# Reading a minibinder's interface with a YlxR domain

Our starting design is a 94-residue helical minibinder that sits against an arginine-rich surface of a YlxR domain-containing protein from the Terrabacteria group. Every structure and change in binding described here is a computational prediction, not an experimental observation.

Target sequence: MSARPRGSRPRHVPQRTCIGCRQTGSKKELVRIVRTLEGHVEVDETGKRNGRGAYIHQDRVCWERALSRGAVERALKTELAGSDRLHLSAYESQLPPAEAVEAASAAAEPGG

Starting design: QSPKEMAAFRKDMLALLEEFKKKDPVMAINVINLSHVVKDYDSIDEIADVVADDNDLQQLLVEILSDKELKKKVENNPLLKEHFDLAIEKKAAQ

Predicted complex (target, then binder):
Amino acid sequence: MSARPRGSRPRHVPQRTCIGCRQTGSKKELVRIVRTLEGHVEVDETGKRNGRGAYIHQDRVCWERALSRGAVERALKTELAGSDRLHLSAYESQLPPAEAVEAASAAAEPGG
Amino acid sequence: QSPKEMAAFRKDMLALLEEFKKKDPVMAINVINLSHVVKDYDSIDEIADVVADDNDLQQLLVEILSDKELKKKVENNPLLKEHFDLAIEKKAAQ
């Protein structure tokens, strides 16, 4: 068996599940939300905040499904305070609509 | 760790993760991710390095220790206890 340092083996790339659409993806496709130790729910754009996390695709469809179906509360095992809900809704409102995301993706693939 | 110890660790860790998944199915993907790590690496130290570098896997260990029954299983199993202690220590050292 190998006795070499761990850096010589490719690292496992963990999968995450979007709580909006329940499809798996990489962390690059998703944004993390976190329940902090104080019990607040925040968007964790770096993925480095301590606390229980959940992931959502960076599109408005998945965010609307997550917020409207209680998926955030279930995933984080917490009630969602009104101020935290407003914070999440504000983040959602800044995401492109699904149609705009699809159009931009198609336009960005001329060579590929 | 000897191959026999690693086999025992893997068996016990995977069983622990399946028990946790039944109690908290929302974290099933984290269980699947850690299960892959447990199977793919050859030492508890390597596995603890991976867990320390992944906040969701680290949180999975925290959630397991928050369950009274599962915490006792970890504390009463020397290899599981070693892994949990080491992963937490490595995270704290970052």

The binder's helix 4 faces the target's strands, where D56 forms salt bridges with target R16 and R32, and E63 with target R35 and R52. Its loops add more acids: D54 pairs with target R16, and D24 with target R52 and K77. Along helix 2, I29, N33 and H36 rest on the target loop running from H12 to Q15.

Each design below makes substitutions in the baseline, the best design so far, and is compared with it.

## Helix 2 and the surrounding positions

What does I29W/D49R do to the starting design?

Result: It ranks higher and becomes the baseline. Where I29 touched target Q15, W29 lies against target R16, T17 and Y55. Binder position 49 has no lasting target contact as either aspartate or arginine. The ring's packing is a plausible cause, but the substitutions arrive together, so neither can take the credit.

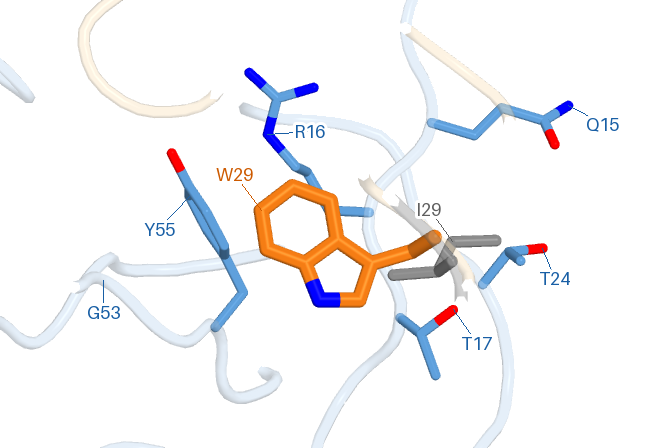
I29W near target Q15, R16, T17 and Y55, with the old side chain gray, the new one orange and target residues blue. These views use one predicted model apiece and draw its polar contacts as dashes; the description keeps to bonds found in a majority of the models.

How does D24A fare in the loop before helix 2?

Result: It ranks far lower. Alanine cannot form the aspartate's salt bridges with target R52 and K77, and the binder can no longer be placed reliably. Those charge pairs probably help fix its position.

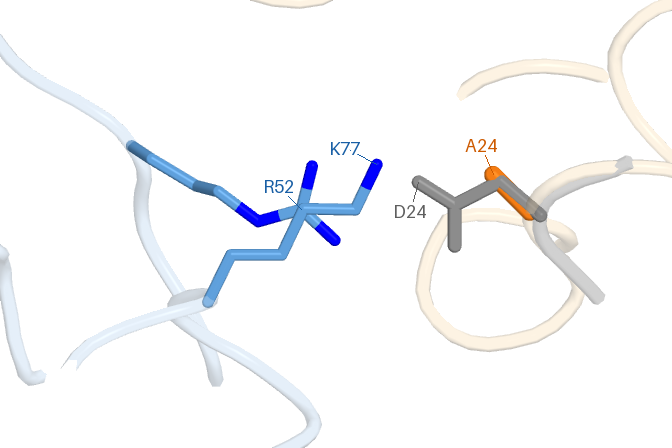
D24A laid onto the earlier design's pose, beside target R52 and K77.

What about Y41W, just past the other end of the helix?

Result: Predicted binding is severely impaired. In the baseline, Y41 hydrogen-bonds to target R11, while with tryptophan no convincing complex emerges. The missing hydroxyl or the bulkier ring could be responsible.

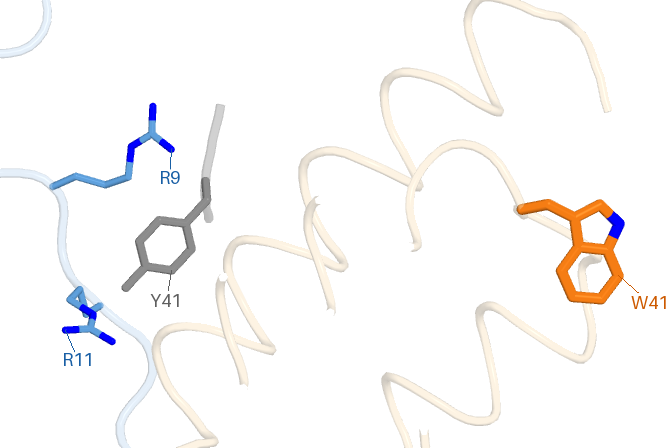
Y41W overlaid on the earlier pose, with target R9 and R11.

What happens when M27G removes a loop side chain?

Result: The ranking hardly moves, and the baseline keeps methionine. M27 rests against target R52, which glycine only grazes, so this packing appears dispensable.

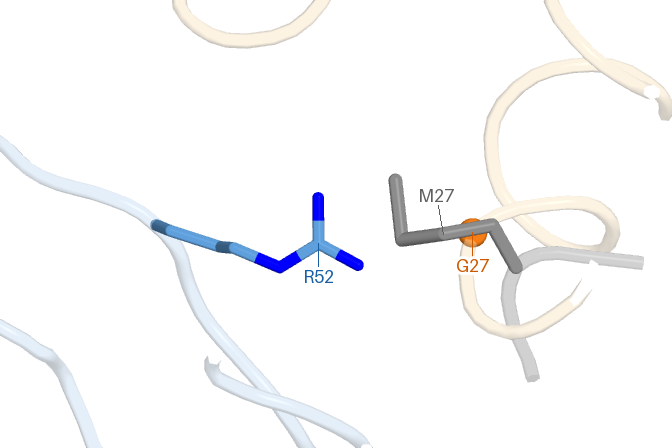
M27G next to target R52.

## Around target R16 and the N-terminal loop

How does D56L play out on helix 4?

Result: The design ranks far lower. D56 pairs with target R16 and R32, and both hydrogen-bonds to and leans on target Y55. Leucine has a similar branched shape but no charge or side-chain hydrogen bonding, which likely explains why the binder's placement becomes uncertain.

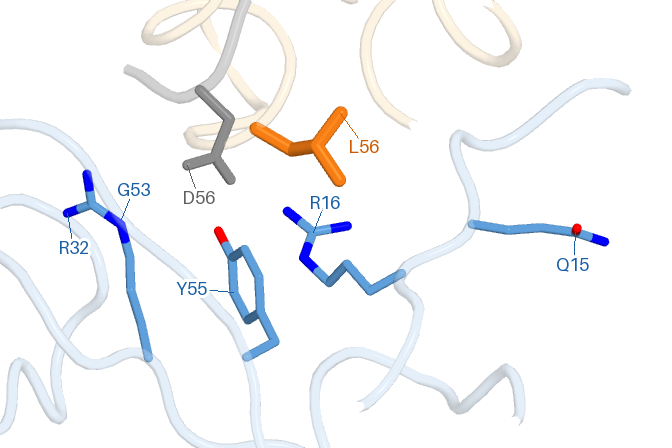
D56L among target R16, R32 and Y55.

What follows from W29K, which trades a ring for a charged chain?

Result: It is predicted to impair binding sharply. The tryptophan's packing against target R16, T17 and Y55 gives way to a complex with no dependable arrangement. A positive charge close to target R16 is probably unwelcome.

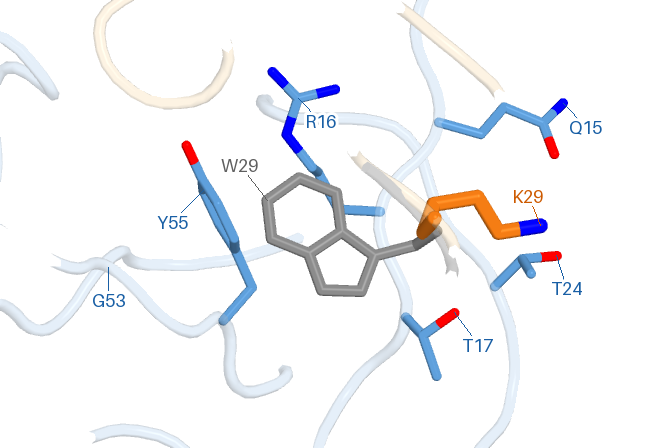
W29K with target Q15, R16, T17 and Y55.

Where does D40Y, at the end of helix 2, land?

Result: It ranks lower than the baseline. D40 hydrogen-bonds to the backbone of target H12, whereas tyrosine bonds to the backbone of target S8 and lies on R9 and P10. Elsewhere, binder W29 loses its contact with target T17, and binder N33 its hydrogen bond to target H12. The new contacts may come at the expense of the fit along the helix.

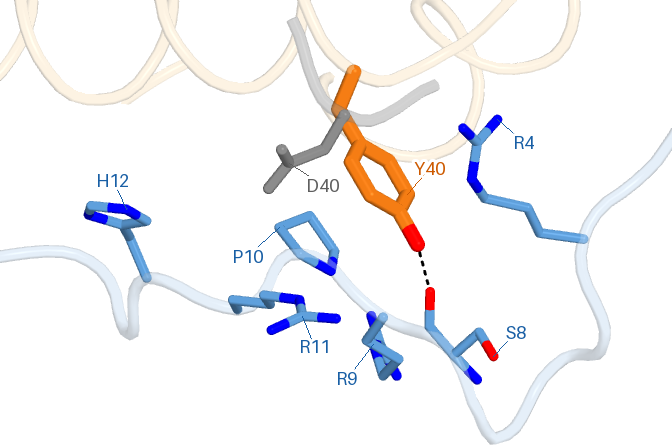
D40Y alongside target S8, R9, P10 and H12.

And D54Y, in the loop leading into helix 4?

Result: This one ranks much lower. Tyrosine cannot replace the salt bridge from D54 to target R16, and the modelled binding position becomes unreliable. Lost charge, added bulk or both may be to blame.

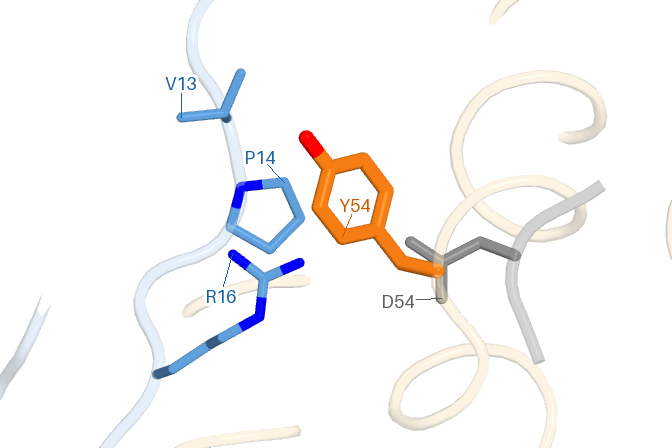
D54Y near target V13, P14 and R16.

What if D24T/D56N exchanges acids for neutral polar side chains?

Result: A large impairment of binding is predicted. Neutral side chains cannot keep the salt bridges from D24 to target R52 and K77, or from D56 to target R16 and R32, and no clear docking arrangement remains. Since changing D24 alone can be very costly, this says little about asparagine at 56 by itself.

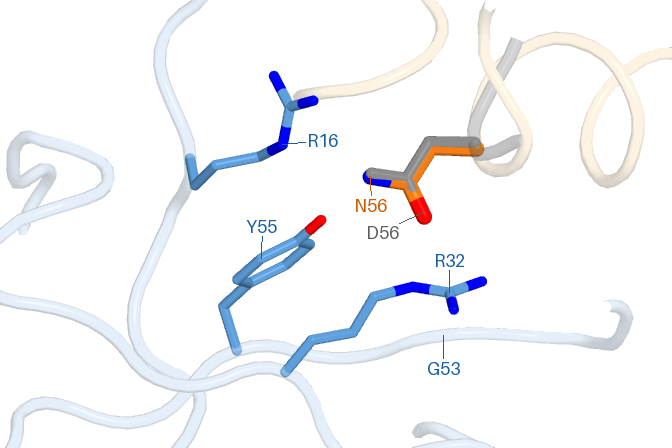
D56N laid onto the earlier pose, with target R16, R32 and Y55.

## Facing target K48, H12 and R52

What is the effect of N55A at the start of helix 4?

Result: It is predicted to improve binding, and A55 joins the baseline. N55 hydrogen-bonds to the backbone of target G47 and K48, while alanine simply nestles against K48. Interface hydrogen bonds must repay the cost of shedding water, and these may not have done so. Alanine's preference for helices could also help.

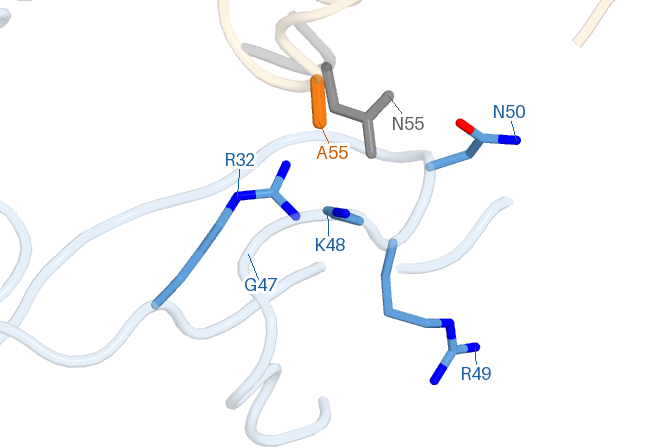
N55A beside target G47, K48, R49 and N50.

How does H36E, an added acid on helix 2, compare?

Result: It ranks about level and is not carried forward. Glutamate lies against target H12 as histidine did. It gains no salt bridge, which may be why the extra charge makes little difference.

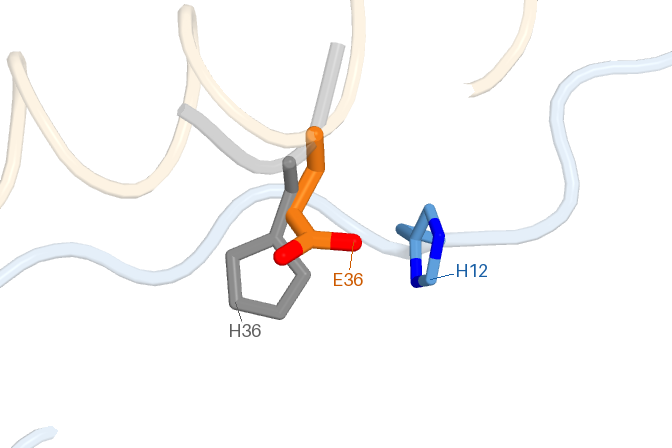
H36E next to target H12.

What does the polar substitution M27Q do?

Result: It ranks far lower. Glutamine still touches target R52, but binder W29 leaves target R16 and Y55 to rest on Q15 and hydrogen-bond to T17. Because glycine was tolerated at 27, the cost probably comes from introducing glutamine rather than losing methionine. The local contacts do not reveal why.

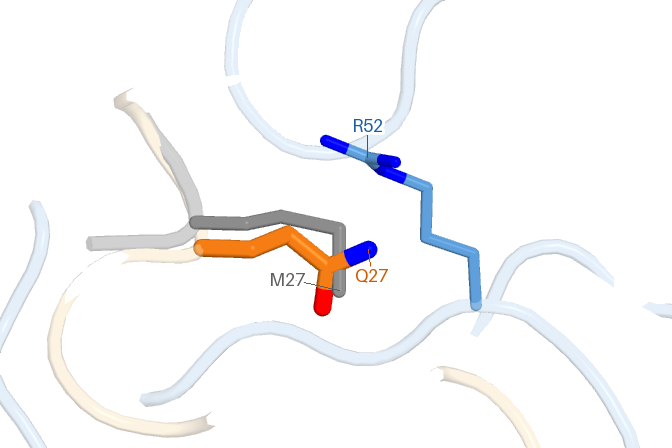
M27Q beside target R52.

What about D24E, which keeps the charge and adds a carbon?

Result: Binding is predicted to be strongly impaired. Glutamate retains the salt bridges to target R52 and K77 and also presses against K77, so the contacts do not explain the drop. Perhaps the shorter, less flexible aspartate holds its charge in a better position.

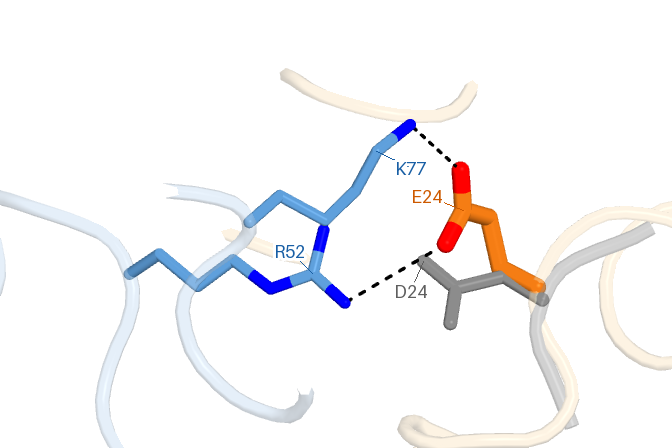
D24E with target R52 and K77.

How do the paired substitutions D24Y/H36N fare?

Result: Together they rank far below the baseline. D24 paired with target R52 and K77, and H36 touched target H12, but the variant has no trustworthy placement. The earlier designs make position 24 the likelier cause, although H36N is not tested alone.

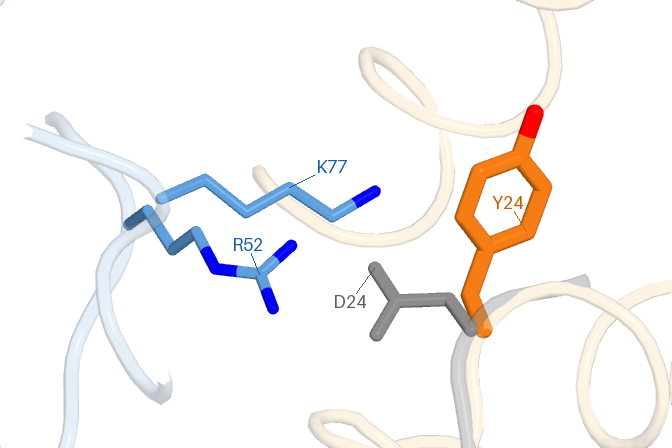
D24Y overlaid on the earlier pose, near target R52 and K77.

## Helices 2, 6 and 4 against the target's loops

What does a hydrophobic side chain do in D40L?

Result: Predicted binding is essentially unchanged, so D40 stays. In the current baseline it only brushes target R9, P10 and H12, while leucine settles against P10, R11 and H12. Around target H12, binder N33 trades a hydrogen bond for packing, binder H36 gains a hydrogen bond and binder V37 comes into contact. As with tyrosine, new contacts on this possibly flexible loop bring no advantage.

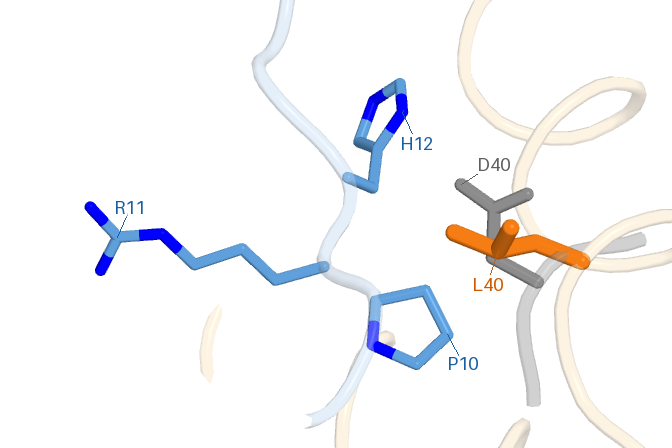
D40L alongside target P10, R11 and H12.

Does it matter when K91R swaps one positive side chain for another on helix 6?

Result: The design ranks higher and is the new baseline. K91 scarcely reaches target N50, but arginine hydrogen-bonds to N50 and to the backbone of target K48. Its longer reach and broad guanidinium group probably suit the hydrogen-bond acceptors in this loop.

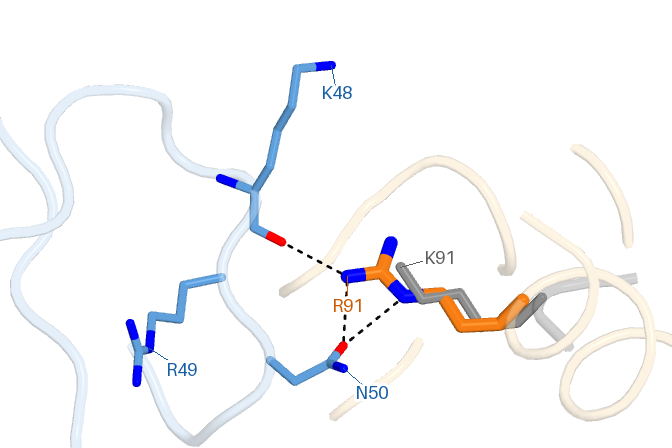
K91R near target K48, R49 and N50.

What changes with W29M, a flexible hydrophobic chain in place of the ring?

Result: It roughly ties the baseline, which keeps W29. Tryptophan now lies on target R16 and Y55, whereas methionine touches target Q15, and binder D56 picks up packing against target R16. The ring therefore seems optional, another reason for caution in crediting it for the I29W/D49R gain.

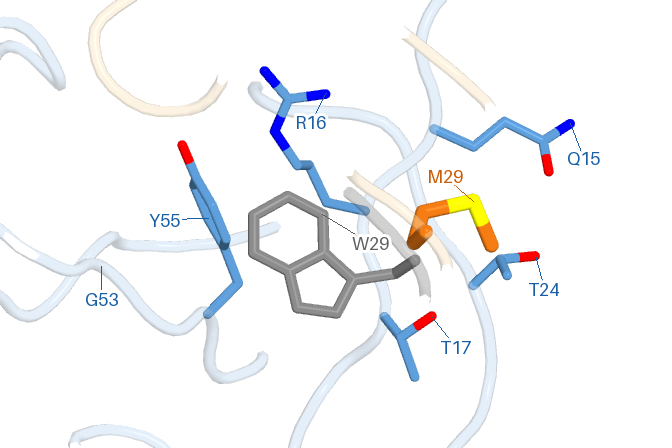
W29M among target Q15, R16, T17 and Y55.

How does Q59F fare on helix 4?

Result: It ranks much lower. Phenylalanine lies against target G51 and R52, as glutamine did, while binder W29 loses target Y55 and gains Q15. These contacts do not account for so large a drop, though a rigid nonpolar ring may fit this polar spot poorly.

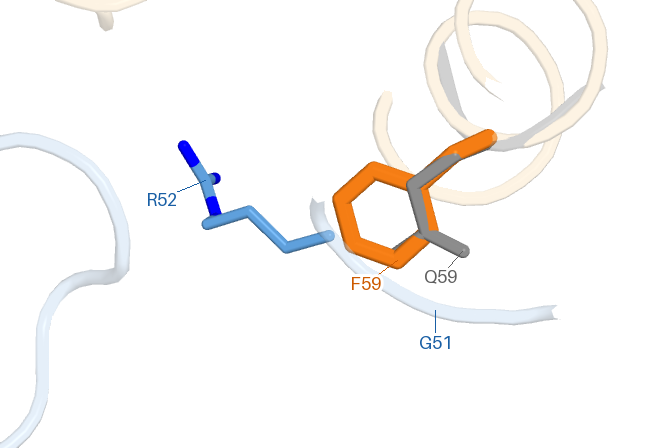
Q59F beside target G51 and R52.

## The whole interface

The best design of the series carries I29W/D49R/N55A/K91R. It ranks far higher than the start, and its interface is predicted with confidence.

Final design: QSPKEMAAFRKDMLALLEEFKKKDPVMAWNVINLSHVVKDYDSIDEIARVVADDADLQQLLVEILSDKELKKKVENNPLLKEHFDLAIEKRAAQ

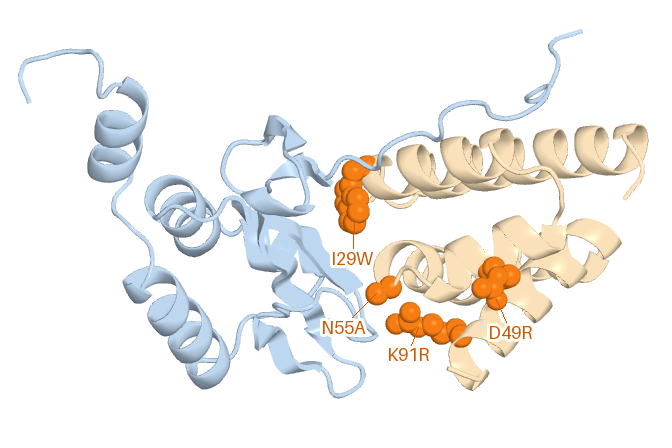
The final complex, with the target pale blue, the binder pale orange and side chains that differ from the start shown as orange spheres.

The predictions favor a binder that meets this target's positive charges with precisely placed acids: D24 against target R52 and K77, D54 against target R16, and D56 against target R16, R32 and Y55. Length seems to matter along with charge, since even glutamate fares badly at 24. Binder E63 also pairs with target arginines, though it is never varied.

Around those acids, the predictions favor a hydrophobic side chain such as tryptophan or methionine at binder position 29, alanine over asparagine at 55, and arginine over lysine at 91 to reach target K48 and N50. They also favor keeping Y41 and Q59. There is some latitude for glycine at 27, glutamate at 36 and leucine at 40, none of which brings a gain. The binder changes to avoid are replacing the aspartates at 24, 54 or 56, and introducing lysine at 29, glutamine at 27, tyrosine at 40, tryptophan at 41 or phenylalanine at 59.